Changing a nanobody against a Parcubacteria acylphosphatase

The target is acylphosphatase from an unclassified Parcubacteria group organism: MAYEIRITVYGRVQGVFYRSWIKERADALGLTGYVRNDPDGSVTILAQGPEDAIEKFLRAAERGSRFSRVERIVHETIPIEKSTYADFRTL

The starting nanobody, numbered sequentially along the chain, is: QVQLQESGGGLVQAGGSLRLSCAASGRNFSILDMGWFRQAPGKEREFVAAIDWDTGRANYADSVKGRFTISRDNAKNTVYLQMNSLKPEDTAVYYCAAAALISPVLLRHYWGQGTQVTVSS

The predicted pose of the binder on its target:
Amino acid sequence: MAYEIRITVYGRVQGVFYRSWIKERADALGLTGYVRNDPDGSVTILAQGPEDAIEKFLRAAERGSRFSRVERIVHETIPIEKSTYADFRTL
Amino acid sequence: QVQLQESGGGLVQAGGSLRLSCAASGRNFSILDMGWFRQAPGKEREFVAAIDWDTGRANYADSVKGRFTISRDNAKNTVYLQMNSLKPEDTAVYYCAAAALISPVLLRHYWGQGTQVTVSS
């Protein structure tokens, strides 16, 4: 069974190599989806894959790169029938 | 691939200013973030400042905030670090760094060779 997580990350997360950190973690875990900067200074992440990979990914997103400061994170995970993304991209 | 070339380092008296530049060159790449790190003798490399390439949003280490300003020129793939009110503790080799996509799905990190900044009292 596949899952989709949507994460919004608040804090010092733009202009600190956070999107590239997220991309590297998603690729290492075999996840698909995207990461993007939002106009309000937050980062939105959508990731699809197995539940265990999603959980590890969420932990990495909460931890962040050592140059970022994650102050608040909001997330929701839902089951999906199949992945709708072929890869993981930065937007 | 992508090459980073720093310039603008040198010797300066305390209280003085320097402007560092770093140009990214290569074929078929898109910058996500670009910035500066520094390493003093006997110390680990530390974050100085970085800028989000698309939005221009910048972040700074606490030790340089208010004294250093990072900016970019998107057309030249170049990032700048204006360093004002320099102190002897700013003495270090300054490295340019970039995270860049070299294909829609392939991300790489790049580092320059470094430029020496020496601040004398």

All structures and changes in binding described here are computed, and none is measured.

Does the Thr55Asn mutant bind at least as well as the parent sequence, meaning the best design so far?

Prediction: Yes, it surpasses it. In CDR2, Thr55 only grazes target Gln14, whereas Asn55 hydrogen bonds to it. Pairing the two amides plausibly explains the gain, and the change is kept.

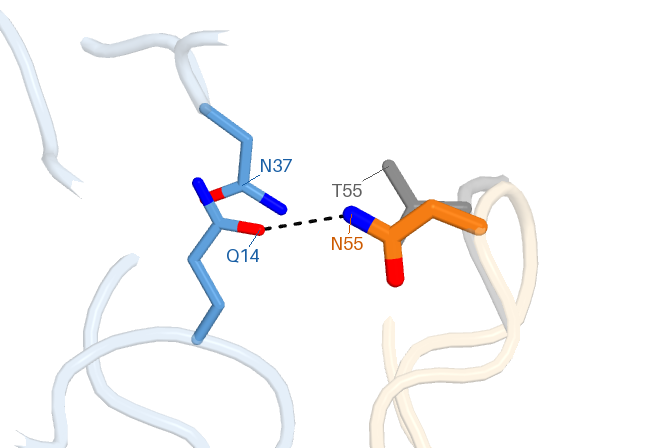
Thr55Asn is shown by target Gln14 and Asn37, with the old side chain gray, the new one orange and target residues blue. Each close-up shows one of several predicted models, with close polar atoms joined by dashes; the text goes by what most predictions agree on, which may be fewer bonds.

Is the Ala97Arg mutant a better binder than the parent sequence?

Prediction: Yes, it is the better binder. Ala97 in CDR3 hardly reaches target Phe17, but the long arginine lies against it, probably covering more of the ring. Meanwhile, the salt bridge to target Arg19 passes from binder Asp52 to Asp33. Arg97 joins Asn55 in the parent sequence.

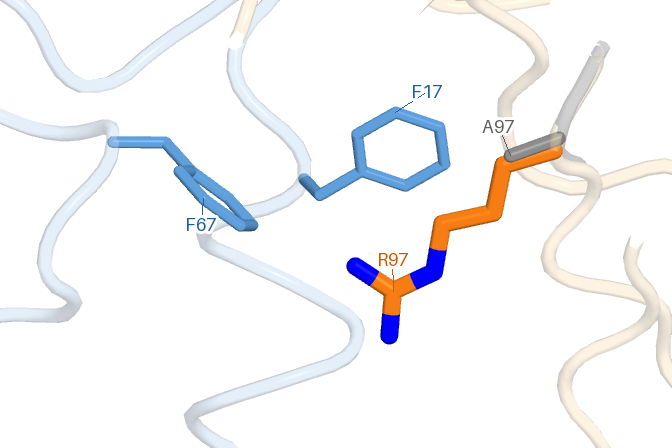
Ala97Arg is shown with target Phe17 and Phe67.

What does Gly35Leu do to binding?

Prediction: It greatly impairs binding. Gly35 in CDR1 makes little contact with target Phe17. Leucine presses against the ring, but binder Phe37 loses its own contact there, and binder Phe47 parts from target Val16. The added bulk seems to crowd its neighbours.

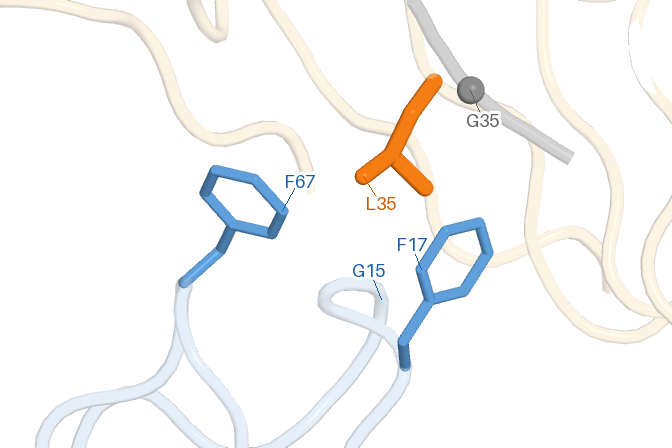
Gly35Leu is shown with target Gly15, Phe17 and Phe67.

Does Asn59Asp compromise binding relative to the parent sequence?

Prediction: Yes, severely. Asn59 in CDR2 rests against target Arg12, Gly15 and Val16 and hydrogen bonds to the backbone of target Gln14. Aspartate gains a salt bridge with Arg12 but loses the backbone bond and the Gly15 contact. It lacks asparagine's hydrogen bond donor, and the charge apparently cannot compensate.

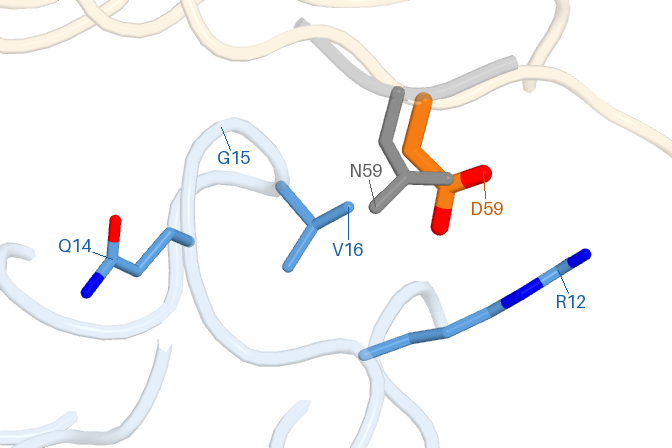
Asn59Asp is shown with target Arg12, Gln14, Gly15 and Val16.

Can the Leu107Phe mutant match the parent sequence?

Prediction: No, it falls short. Both side chains at this CDR3 position lie against Ser20 and Lys23 on a target helix. The ring finds no new partner, and the contacts do not explain the decline.

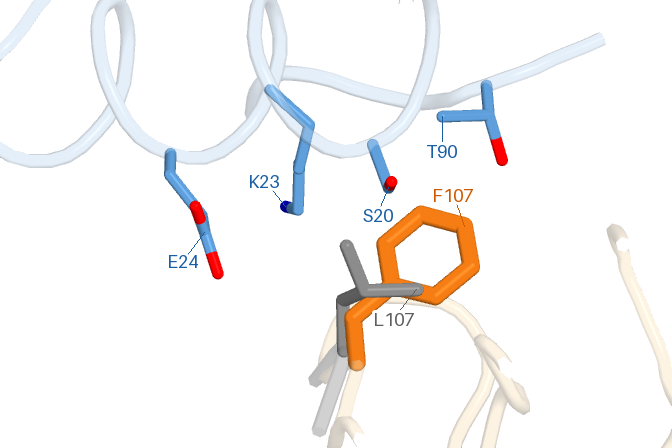
Leu107Phe is shown with target Ser20, Lys23, Glu24 and Thr90.

Does Asn59Tyr make a better binder than the parent sequence?

Prediction: No, it makes a poorer one, though the loss is smaller than with aspartate. Tyrosine spreads over target Arg12, Gln14 and Val16, but gives up the Gly15 contact and the bond to the Gln14 backbone. A broad ring seems only a partial substitute for the amide.

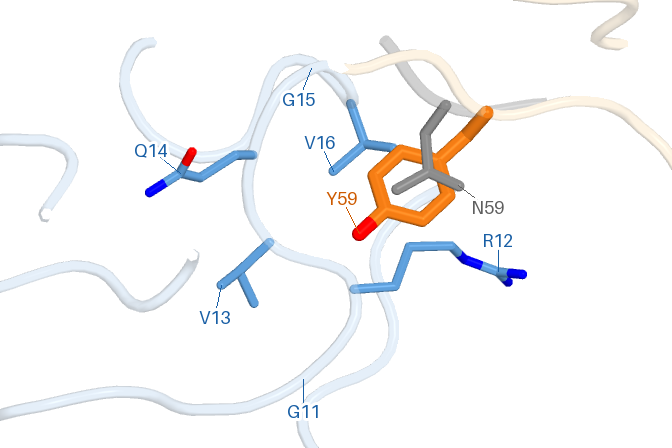
Asn59Tyr is shown with target Gly11 through Val16.

How does Leu32Ala/Asp52Leu/Leu107Tyr affect binding?

Prediction: It impairs binding drastically, and the complex cannot be modelled reliably. In the parent sequence, Leu32 in CDR1 touches target Arg19, Ser20 and Thr90, while Asp52 in CDR2 hydrogen bonds to target Asn37 and the Gly15 backbone. Alanine offers less surface, leucine cannot make those bonds, and tyrosine adds bulk by the target helix. No single change can be blamed.

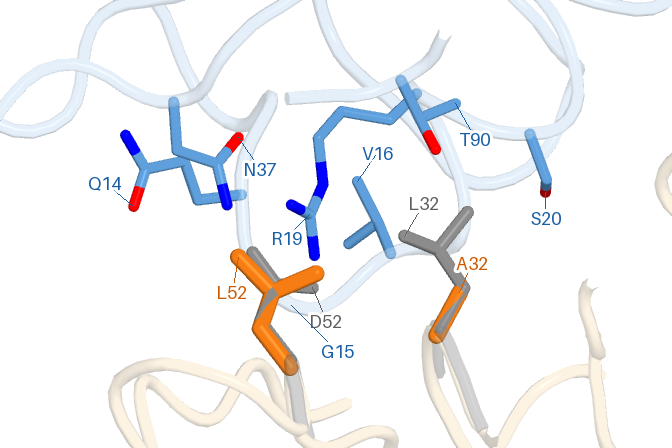
Asp52Leu and Leu32Ala are laid onto the parent's pose, with target Gln14 through Val16, Arg19, Ser20, Asn37 and Thr90.

Does Asp33Trp/Asn55Glu/Arg57Tyr weaken binding?

Prediction: Yes, heavily, and no dependable binding arrangement emerges. Tryptophan replaces the CDR1 aspartate that touches target Phe17 and pairs with Arg19. In CDR2, the parent's Asn55 and Arg57 hydrogen bond to target Gln14, and Arg57 also bonds to the backbone of target Pro39. Crowding or lost polar pairings could be responsible.

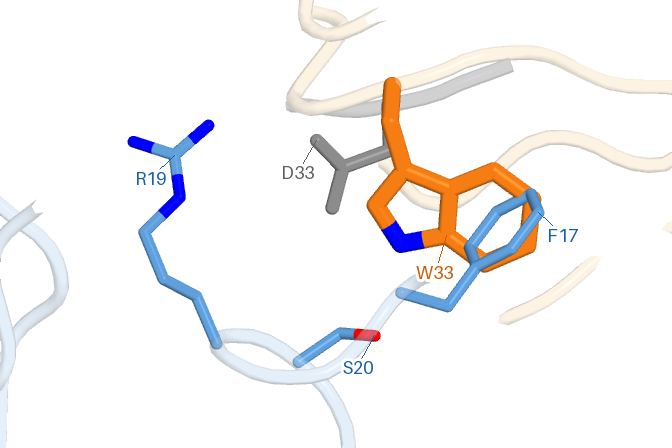
Asp33Trp is laid onto the parent's pose, with target Phe17, Arg19 and Ser20.

Is the Leu107Ile mutant at least as good as the parent sequence?

Prediction: Yes, it roughly matches it. Isoleucine keeps leucine's contacts with target Ser20 and Lys23. Given the phenylalanine result, this spot seems to suit a medium aliphatic side chain. Leu107 stays.

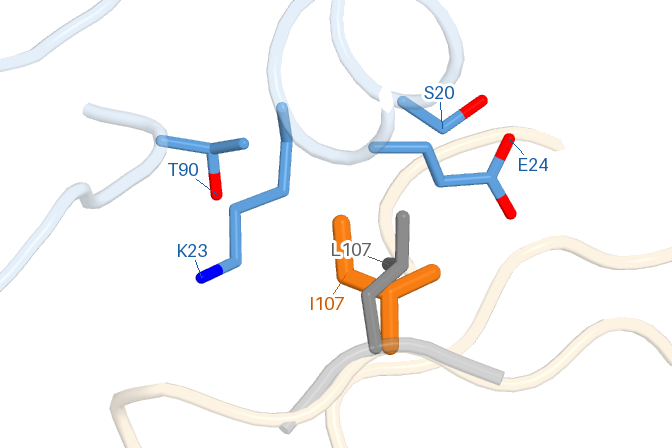
Leu107Ile is shown with target Ser20, Lys23, Glu24 and Thr90.

Does the Asn59Ile mutant outperform the parent sequence?

Prediction: No, it is a much poorer binder. Isoleucine still touches target Arg12 and Val16 but, like aspartate and tyrosine, loses the Gly15 contact and the Gln14 backbone bond. That shared loss suggests the site needs asparagine's compact amide.

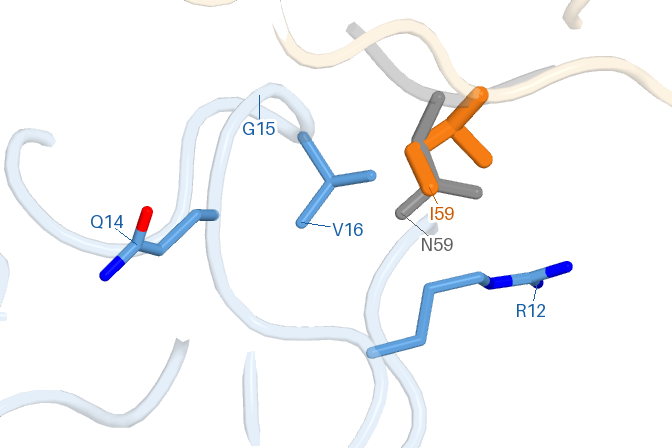
Asn59Ile is shown with target Arg12, Gln14, Gly15 and Val16.

What effect does Gly35Val have on binding?

Prediction: It sharply impairs binding. Valine meets target Phe17 more fully than glycine does, but binder Ala50 loses its contact with the ring. As with leucine, one contact comes at the expense of another, suggesting that glycine leaves room Phe17 needs.

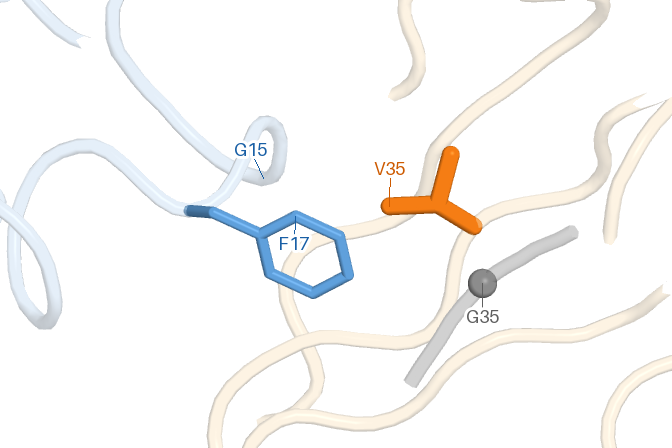
Gly35Val is shown with target Gly15 and Phe17.

Does Asp33Ser/Leu101Asn/Leu106Ser cost any binding strength?

Prediction: No, it is an improvement. Ser33 keeps the contact with target Phe17 but drops the salt bridge to Arg19, which binder Asp52 resumes. In CDR3, Asn101 hydrogen bonds to target Thr90, which leucine only brushed, while position 106 has no lasting contact with either side chain. Binder His109 also regains a hydrogen bond to target Ser20. The credit cannot be divided, and all three changes enter the parent sequence.

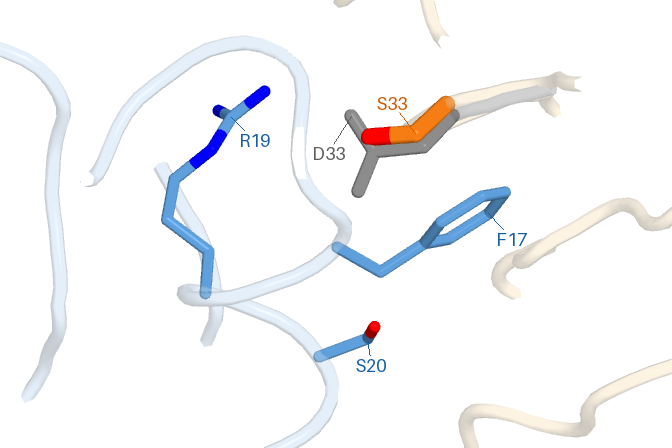
Asp33Ser is shown with target Phe17, Arg19 and Ser20.

Does the Leu32Glu/Ser33Asp/His109Phe mutant hold its own against the parent sequence?

Prediction: No, it falls far short. Glu32 hydrogen bonds to target Thr90 but loses leucine's contacts with Arg19 and Ser20. Asp33 touches target Phe17, as serine does, without recovering its salt bridge. In CDR3, Phe109 still touches target Ser20 but cannot make histidine's hydrogen bonds to Ser20 and Glu24. Any of these changes may contribute.

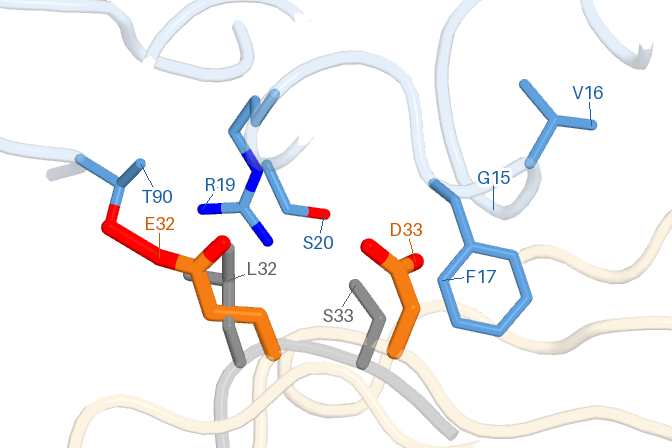
Leu32Glu and Ser33Asp are shown with target Gly15 through Phe17, Arg19, Ser20 and Thr90.

Is the Leu32Glu/Asn55Thr/His109Leu mutant a stronger binder than the parent sequence?

Prediction: No, it is far weaker. Glu32 forms a salt bridge with target Arg19 while binder Asp52 loses its own. Thr55 manages a hydrogen bond to target Gln14 here, but Leu109 scarcely reaches target Ser20 and loses histidine's bonds. This mutant and the previous one both replace Leu32 and His109, which implicates those positions without separating them.

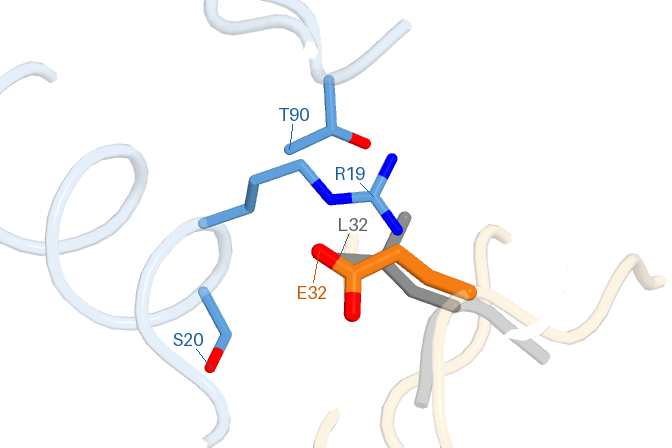
Leu32Glu is shown with target Arg19, Ser20 and Thr90.

What does Asp52Arg/Ala99Pro/Pro104Arg do to binding?

Prediction: It badly impairs binding, leaving no trustworthy model of the complex. Arg52 puts a positive charge where aspartate paired with target Arg19. In CDR3, proline replaces an alanine that touches target Phe17, and Arg104 replaces a proline near target Arg89. Charge repulsion and a distorted loop are both plausible causes.

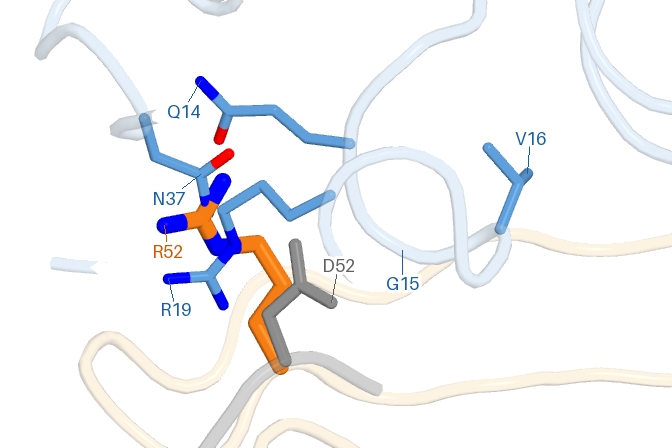
Asp52Arg is laid onto the parent's pose, with target Gln14 through Val16, Arg19 and Asn37.

Does Ala50Val/Pro104Phe/Val105Ala compromise binding?

Prediction: Yes, greatly, and the nanobody's placement becomes uncertain. Val50 in CDR2 adds bulk where alanine already meets target Phe17, and Phe104 puts a large ring near target Arg89. The parent's Val105 rests against target Asp87 and bonds through its backbone to target Lys23, and alanine offers less surface there. The individual effects remain unresolved.

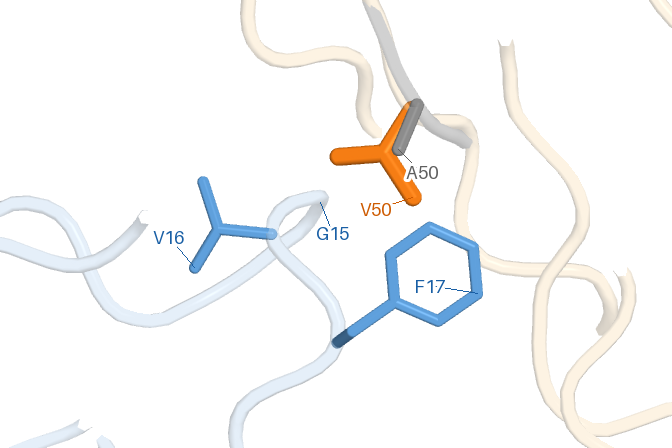
Ala50Val is laid onto the parent's pose, with target Gly15, Val16 and Phe17.

Does the Pro104Ala mutant reach the level of the parent sequence?

Prediction: Yes, the two are about level. Proline and alanine both only skim target Arg89, so the proline ring seems dispensable. Pro104 stays.

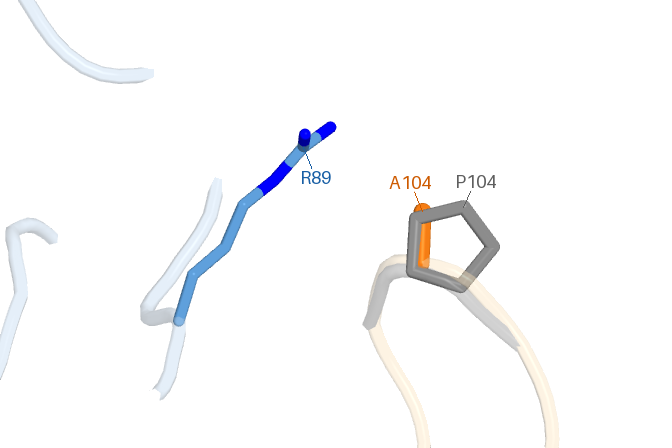
Pro104Ala is shown with target Arg89.

The best design overall carries Asp33Ser/Thr55Asn/Ala97Arg/Leu101Asn/Leu106Ser and is predicted to bind far better than the starting nanobody, with a confidently modelled interface. Its sequence is: QVQLQESGGGLVQAGGSLRLSCAASGRNFSILSMGWFRQAPGKEREFVAAIDWDNGRANYADSVKGRFTISRDNAKNTVYLQMNSLKPEDTAVYYCRAAANISPVSLRHYWGQGTQVTVSS

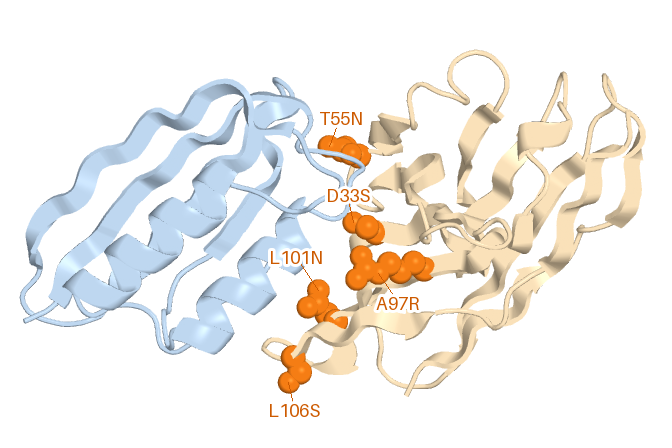
The final complex is shown with the target pale blue, the binder pale orange and side chains that differ from the start as orange spheres.

The predictions favor a close but uncrowded fit around target Phe17. The binder supplies small side chains at Ser33, Ala50 and Ala99, none at Gly35, and the reach of Arg97, while framework Phe37 and Phe47 cover target Phe67 along with Phe17 and Val16, respectively.

Around target Arg12 through Val16, they favor hydrogen bonding from the binder's Asn55, Arg57 and especially Asn59, where every replacement tried lowers predicted binding. Binder Asp52 and Asp54 complement the charge of target Arg19. Along the target helix, the best model uses aliphatic side chains at binder positions 32, 105 and 107 and a hydrogen bonding histidine at 109, while binder Asn101 pairs with target Thr90. Support for several of these comes only from modelled contacts or combined changes.

The predictions argue against bulk at binder position 35, phenylalanine at 107, and trading the backbone hydrogen bond made by Asn59 for a salt bridge or more hydrophobic surface.